Side-chain substitutions in a nanobody against tRNA-(guanine-N1)-methyltransferase

The target is tRNA-(guanine-N1)-methyltransferase, or possibly a single domain of it. The site combines short strands and part of a helix with loops rich in proline and cysteine.

The target sequence: MAEFIEAAALAQLRDPGLAPTFPKGLPVLLIKKNGALFALENRCPHLGCPLTLGSLDGDVLTCPCHDWRFDIRSGRFLDAPELGLKIYRTRIAEGKIFVEV

The starting nanobody: QVQLQESGGGLVQAGGSLRLSCAASGSIFRIYFMGWYRQAPGKEREFVAGINYLGTISYADSVKGRFTISRDNDTVYLQMNSLKPEDTAVYYCAAYAILPEDLRYMYRYWGQGTQVTVSS

Predicted starting complex, target first:
């Protein structure tokens, strides 16, 4: 059963910013951008590279290893949308970020 | 290379307490997460508790209120109170860490496990 798990304090994320988190031990990348939060699987489907050191340009997250590009809203790999990153729901409460995992 | 060394397992009667510890050593640039998992015979390994580099703690529902995780430097502890026979399992320490030779890769490391047996 999925549930919301505290992943980080809101004040600890830069805007814009990428932060690795591990709710229930699952590697989840938090992205803060223009006050909005996104939570994505933090393992590139290519070779499992963490996306923590990737770059964000608009809504496009680029994997640092081999430049695979993902839409952060859908998680889809831009070159083959049947591949992608799992997207997680987020919630803010009491200054904390929760991720449904 | 990273090594995780667990200790503190053993045999305890139901209602009792145990304190597990796990020390990380080796050539480490940063530890992003340390946590505990457990595996009972015939079951899949399951998450128990974890703490990330920002100090955020999470627990599995089955242990919430009975177990407390804490961290001191590169050592993580699991205080297990009000133990039940269903807590019987091998407890594994795990960590996600980045090594100095390649900051692009975050690897997951496992300890060898420590047996916890809770008798009725």
């Amino acid at each position: 059963m999925a549930e919301f798990i505290e992943a980080a304090a809101l004040a600890q994320l830069r805007d814009p910013g990428l932060a690795p988190t591990f709710p229930k031990g699952l590697p989840v990348l938090l992205i803060k951008k223009n006050g909005a939060l996104f939570a994505l699987e933090n393992r590139c489907p290519h070779l499992g590279c963490p996306l923590t050191l990737g770059s964000l340009d608009g809504d496009v997250l680029t994997c640092p290893c081999h430049d695979w590009r993902f839409d952060i809203r859908s998680g889809r790999f831009l070159d083959a949308p049947e591949l992608g990153l799992k997207i997680y729901r987020t919630r803010i409460a009491e200054g904390k970020i929760f991720v449904e995992v | 290379q990273v090594q995780l060394q667990e200790s503190g397992g053993g045999l305890v009667q139901a209602g009792g307490s145990l304190r597990l510890s796990c020390a990380a050593s080796g050539s480490i640039f940063r530890i992003y997460f340390m946590g505990w998992y457990r595996q009972a015979p015939g079951k899949e390994r399951e998450f128990v508790a974890g703490i990330n580099y920002l100090g955020t703690i999470s627990y599995a529902d089955s242990v919430k209120g009975r177990f407390t995780i804490s961290r001191d430097n590169d050592t993580v502890y699991l205080q297990m109170n009000s133990l039940k026979p269903e807590d019987t399992a091998v407890y594994y320490c795990a960590a996600y860490a980045i090594l100095p030779e390649d900051l692009r890769y975050m690897y997951r490391y496992w300890g060898q496990g420590t047996q916890v047996t809770v008798s009725s």

Both chains are numbered sequentially, so nanobody positions follow no antibody scheme. Every structure and outcome here is a computed prediction, with no experiment behind it.

At the outset, the nanobody's CDR1 lies against the target's P20, F22 and G25. CDR2 reaches the target's E6, A7, Q12 and P20, while CDR3 meets its F22, P27, P50 and C65. Each step alters the best design so far, the incumbent, and is judged against it.

1. The binder's T56, in CDR2, rests against E6 and A7 on a target strand. Does T56I impair binding? No, predicted binding is left intact, and the starting design remains the incumbent. Isoleucine also reaches the target's A8, but the binder's N52 loses its hydrogen bond to the backbone of target A7. The gain and the loss may cancel.

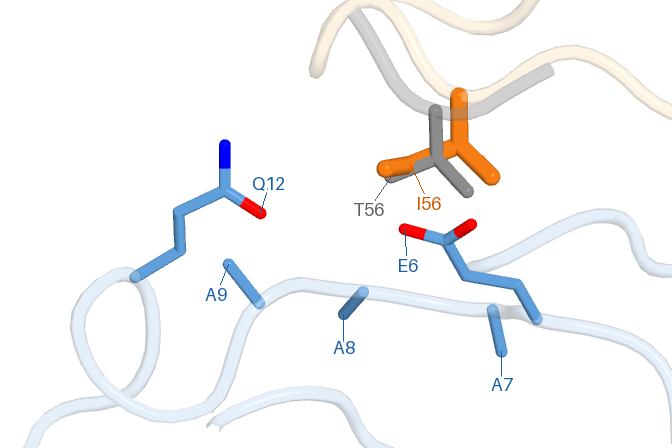
T56I beside target E6, A7 and A8, with the old side chain in gray, the new one in orange and target residues in blue. Throughout, dashed lines are the polar contacts of just the one model drawn; only those that persist from model to model count as bonds in the text.

2. In the same loop, the binder's Y53 leans on the target's P20. Is Y53K predicted to strengthen or weaken binding? Neither; it stays about the same, and the incumbent stands. Lysine finds no lasting partner on the target, which suggests that this design can do without the contact between ring and proline.

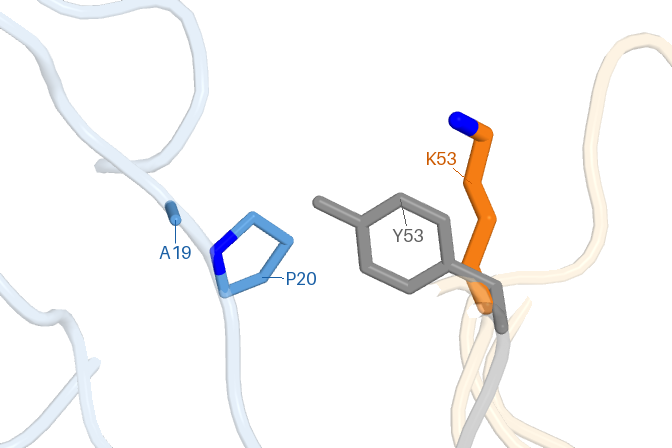
Y53K with target residues A19 and P20.

3. In CDR3, the binder's Y96 sits against the target's F22 and P27. Does the Y96M variant hold on more tightly? Seemingly not; its predicted grip loosens, and tyrosine stays. The variant cannot be placed reliably on the target, so there are no new contacts to read. A flexible methionine may be a poor replacement for a broad, rigid ring against those two cyclic side chains.

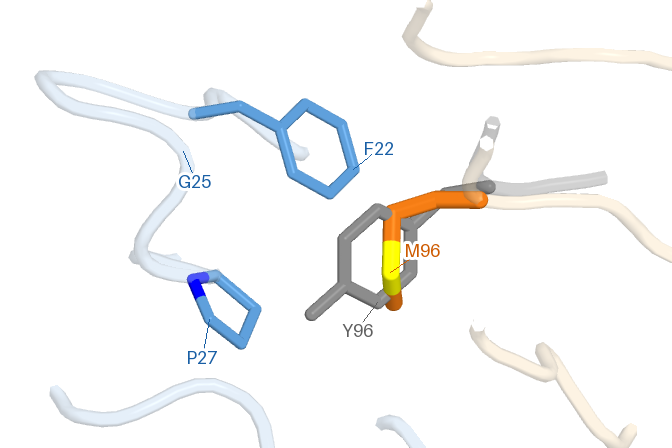
Y96M with target residues F22, G25 and P27.

4. Now take two substitutions together, Y32I and Y96L. The binder's Y32, in CDR1, touches the target's P20 and F22, and its Y96 touches target F22 and P27. Can you tell me whether this variant binds more tightly or more loosely than the incumbent? More loosely, by prediction, so neither substitution is kept. Again no dependable bound arrangement emerges. Losing aromatic rings around the target's F22 is a plausible cause, though we cannot divide the cost between the two positions.

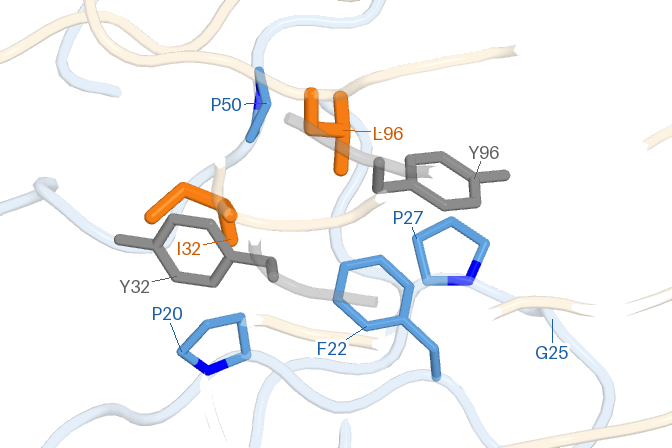
Y32I and Y96L with target residues P20, F22, G25, P27 and P50.

5. The binder's M106, in CDR3, lies against the target's F22 and P50. Does M106E impair binding? No, it greatly improves predicted binding, and the variant becomes the incumbent. Glutamate stays against target P50 and leaves F22, while the binder's Y32 gains a contact with target T52. Perhaps the loops settle differently with a polar residue here, but these modest contact changes do not explain so large a gain.

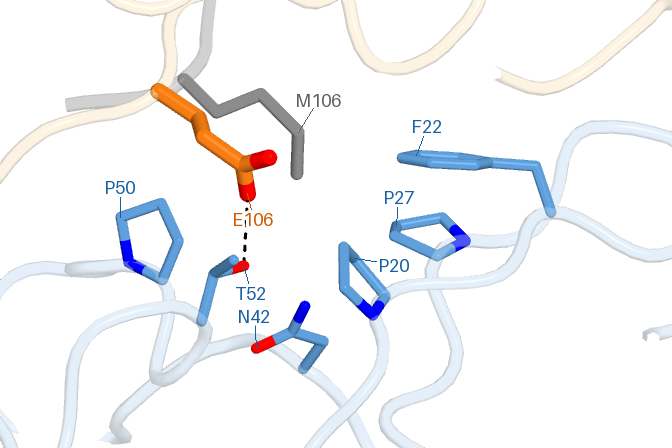
M106E with target residues F22, P27, P50 and T52.

6. Return to the binder's Y53, still against the target's P20. Is Y53F, which removes only the hydroxyl, predicted to strengthen or weaken binding? It is predicted to weaken it, so tyrosine stays. Phenylalanine touches the same proline, and the contacts leave the loss unexplained. Since lysine is tolerated in the starting design, this position may prefer a side chain with a polar tip.

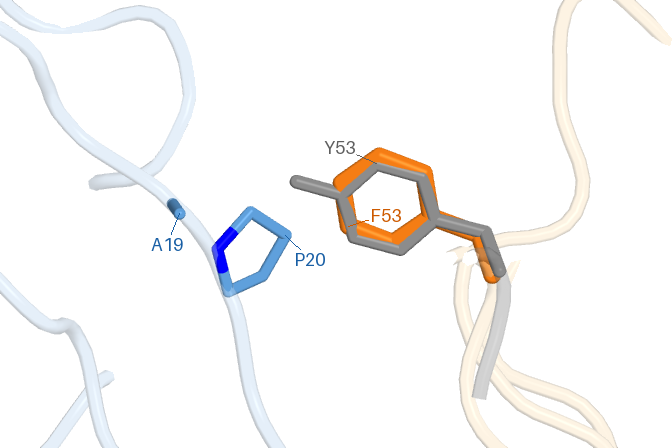
Y53F with target residues A19 and P20.

7. This step pairs F33W with R104M. The binder's F33, in CDR1, covers the target's F22 and G25. Its R104, in CDR3, lies along target P64 and C65 and hydrogen-bonds to the P64 backbone. Does the variant hold on more tightly? Seemingly not; its modelled grip loosens sharply, and the incumbent stands. Tryptophan keeps the partners that phenylalanine has, whereas methionine gives up those of arginine and only grazes the target's H66. That loss is the visible suspect, but the bulkier tryptophan could also contribute.

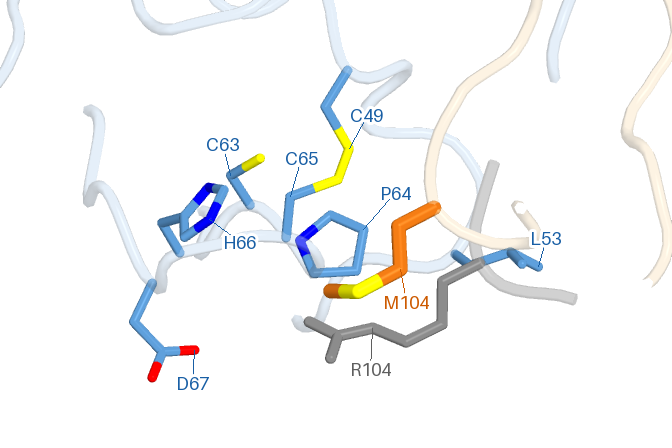
R104M with target residues P64, C65 and H66.

8. Consider F33L alone, replacing the binder's ring over target F22 and G25. Would you expect tighter or looser binding than the incumbent's? The prediction is far looser, and phenylalanine stays. The modelling finds no convincing way to seat this variant. Leucine is hydrophobic too, so the position probably needs the size or flat face of the ring.

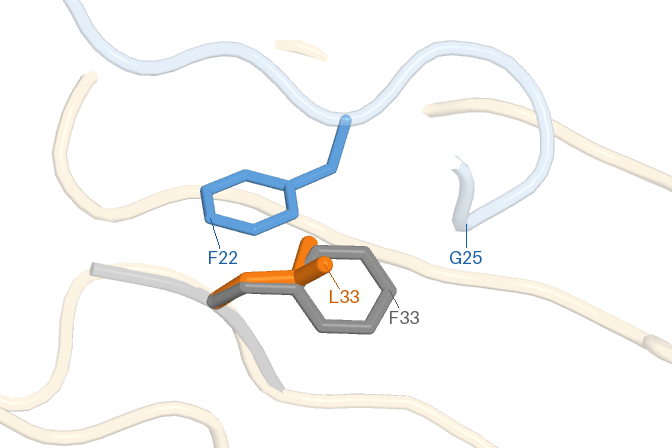
F33L, laid onto the earlier design's pose, with target residues F22 and G25.

9. In CDR2, the binder's S58 hydrogen-bonds to the backbone of the target's K24. Does S58N impair binding? No, it improves predicted binding, and the new incumbent carries S58N along with M106E. Asparagine keeps that bond, rests against the same lysine and adds a hydrogen bond to the backbone of target E6. Its longer side chain ends in an amide that can both donate and accept, which likely lets it bridge two separate stretches of the target.

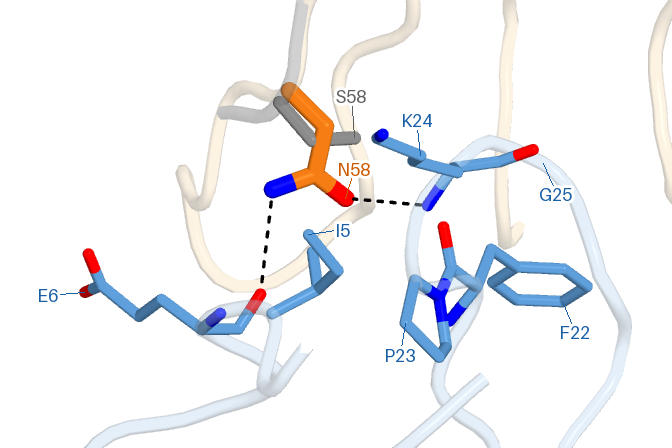
S58N with target residues I5, E6, P23 and K24.

10. Nearby in CDR2, the binder's N52 hydrogen-bonds to the backbone of the target's A7. Is N52Y predicted to strengthen or weaken binding? It is predicted to weaken it severely, and the substitution is dropped. No trustworthy complex is available to inspect. The same bond disappears in step 1 at no overall cost, so crowding by the large ring seems a likelier cause than the missing bond alone.

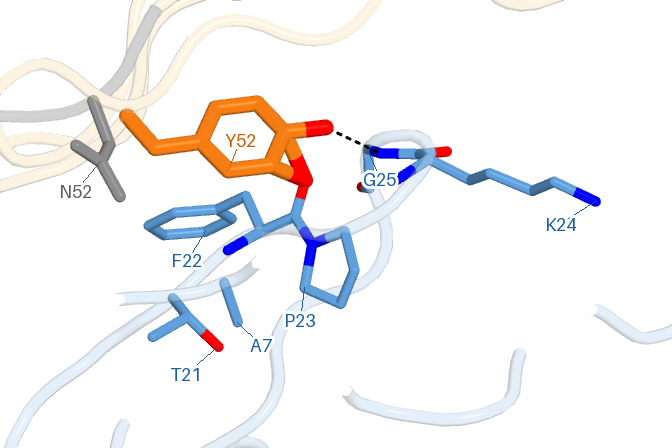
N52Y with target residues A7, T21, F22 and P23.

11. The binder's L54, in CDR2, touches Q12 on the target's helix and hydrogen-bonds to it through its own backbone. Does the L54I variant hold on more tightly? Seemingly not; its predicted grip is much looser, and leucine stays. Isoleucine still touches the glutamine, but the hydrogen bond is gone. Because isoleucine branches right beside the main chain, it may push the loop out of the shape that bond requires.

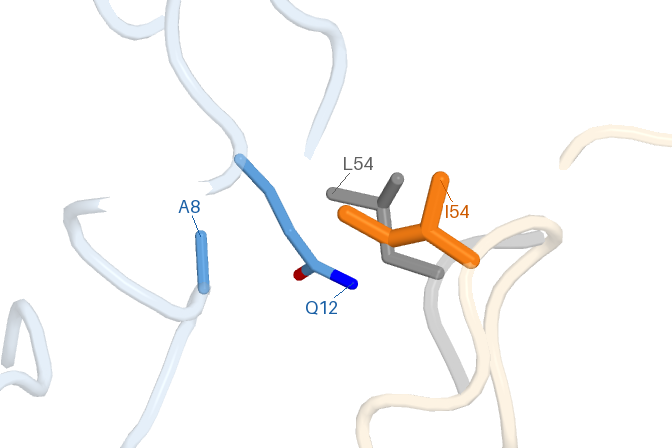
L54I with target residues A8 and Q12.

12. Here T56V comes with E106F. The binder's T56 rests on target E6 and A7, while its E106 has no settled target contact in the present incumbent. Can you say whether the pair binds more tightly or more loosely? Neither; it is computed to bind about as well, and the incumbent stands. Valine keeps threonine's partners, and phenylalanine reaches target F22 and P50. The binder's Y53 gains a hydrogen bond to the backbone of target P20, but its Y32 leaves target T52 and its N52 loses the bond to target A7. These exchanges may roughly balance.

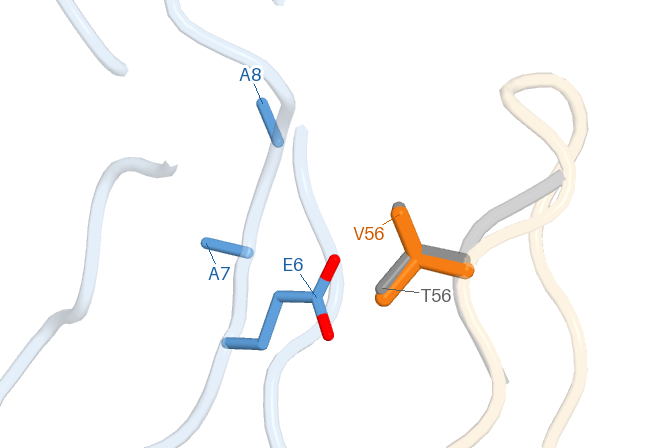
T56V with target residues E6, A7 and A8.

13. Y53I puts a branched aliphatic side chain where the binder's tyrosine meets the target's P20. Does it impair binding? Yes, predicted binding suffers, and tyrosine is retained. Isoleucine makes no persistent contact with the target. The binder's Y37 also loses a hydrogen bond to the backbone of target G25, and its L54 no longer nestles against target Q12. The effect appears to spread beyond the substituted residue, and once more a wholly nonpolar side chain fares poorly here.

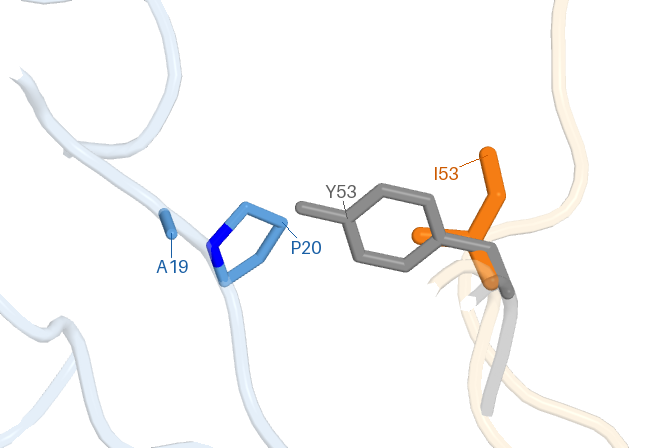
Y53I with target residues A19 and P20.

14. Now N52D comes with E106F. The binder's N52 bonds to the backbone of target A7, and its E106 still lacks a stable partner. Is this pair predicted to strengthen or weaken binding? It is predicted to strengthen it, and both substitutions join S58N in the incumbent. Aspartate only brushes the target's A7, T21 and F22, while phenylalanine settles against its F22, P27 and P50. The binder's Y53 now bonds to the backbone of target P20 and touches target F22, although its Y32 leaves target T52 and its Y37 loses the bond to target G25. Fuller packing around target F22 may outweigh those losses. Yet E106F brings no net gain alongside T56V, and N52D is never tried alone, so neither takes sole credit.

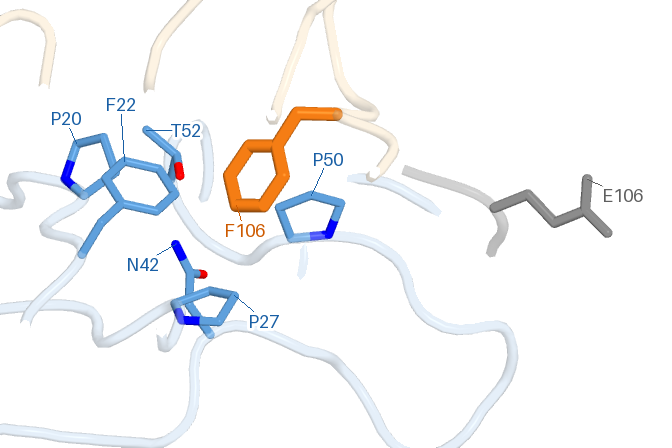
E106F, with the old binder laid onto the new pose, beside target residues F22, P27 and P50.

15. The binder's Y96 still lies against the target's F22 and P27. Does the Y96D variant hold on more tightly? Seemingly not; its computed grip loosens, and the incumbent stands. Aspartate touches target F22 but loses P27. Elsewhere, the binder's D52 closes on target F22 and its R108 bonds to the backbone of target G25, without making up the difference. As with methionine and leucine, the missing ring is the likely problem, and a charge beside nonpolar surface may add to it.

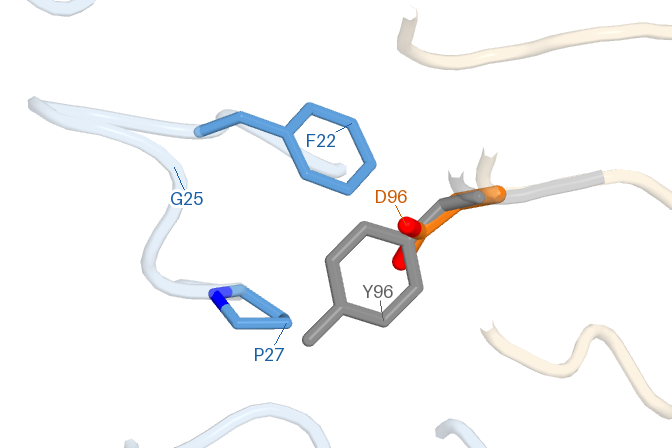
Y96D with target residues F22, G25 and P27.

16. R104G removes the binder side chain that runs along the target's P64 and C65. Would you expect this variant to bind more tightly or more loosely? More loosely, according to the prediction, so arginine stays. Glycine makes only glancing contact with the target's C49, P50, L53 and C65. Methionine also fails to hold arginine's place in step 7, which suggests that this patch suits a long side chain with a polar end. Glycine may make CDR3 floppier as well.

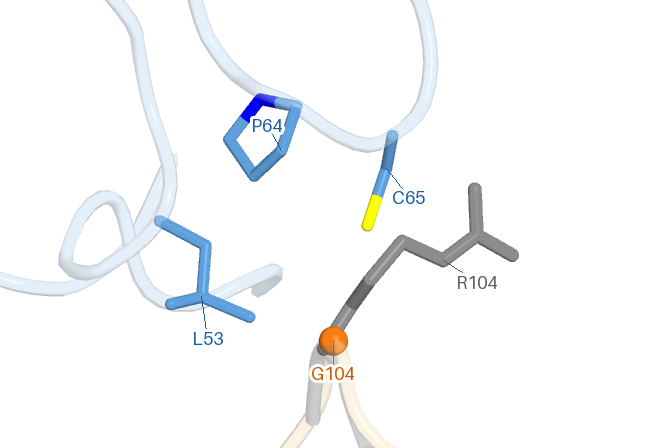
R104G with target residues L53, P64 and C65.

17. Take N58V together with Y105S. The binder's N58 touches the target's I5 and bonds to the backbone of its E6 and K24, while the binder's Y105, in CDR3, covers target C49 and C65. Does the pair impair binding? Yes, predicted binding is badly impaired, and neither substitution is kept. The variant's position on the target is too uncertain to read. Valine's side chain cannot hydrogen-bond, and serine lacks tyrosine's broad surface, so either or both could be responsible.

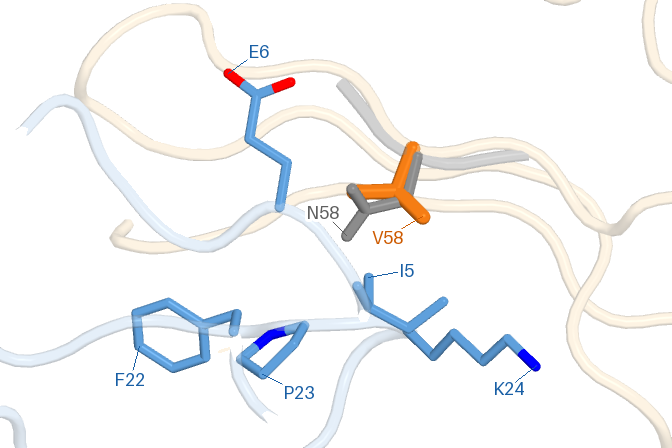
N58V, laid onto the earlier design's pose, with target residues I5, E6 and K24.

The best design overall is the incumbent from step 14, which differs from the start by N52D, S58N and M106F. It is predicted to bind far better than the starting nanobody, and its interface is modelled with confidence.

Its sequence: QVQLQESGGGLVQAGGSLRLSCAASGSIFRIYFMGWYRQAPGKEREFVAGIDYLGTINYADSVKGRFTISRDNDTVYLQMNSLKPEDTAVYYCAAYAILPEDLRYFYRYWGQGTQVTVSS

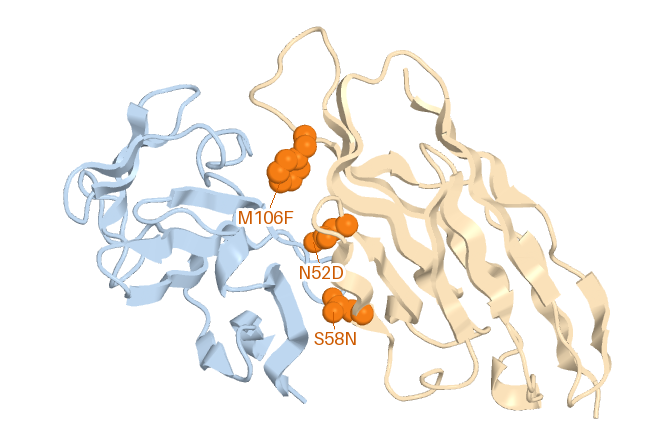
The whole final complex, with the target in pale blue, the binder in pale orange and the side chains that differ from the start as orange spheres.

What, then, does this target want from a binder? The predictions favor aromatic rings around its F22 and the nearby prolines, supplied by the binder's Y32, F33, Y53, Y96 and F106. The case is clearest for F33 and Y96, where single substitutions to nonaromatic residues weaken predicted binding. Binder position 106 depends on context: glutamate does far better than methionine, and phenylalanine improves on glutamate when paired with D52.

The predictions also favor well-placed hydrogen bonds from CDR2. Asparagine at binder position 58 bridges the target's backbone at E6 and K24, leucine at 54 keeps a backbone bond to target Q12, and tyrosine at 53 bonds to the backbone of target P20. Over the target's C49, P64 and C65, they favor keeping the binder's long R104 and, less certainly, its Y105. Binder position 56 appears tolerant of other branched side chains. The things to avoid in the binder are a bulky ring at 52, a wholly nonpolar residue at 53, isoleucine at 54, glycine at 104, and the loss of the ring at 33 or 96.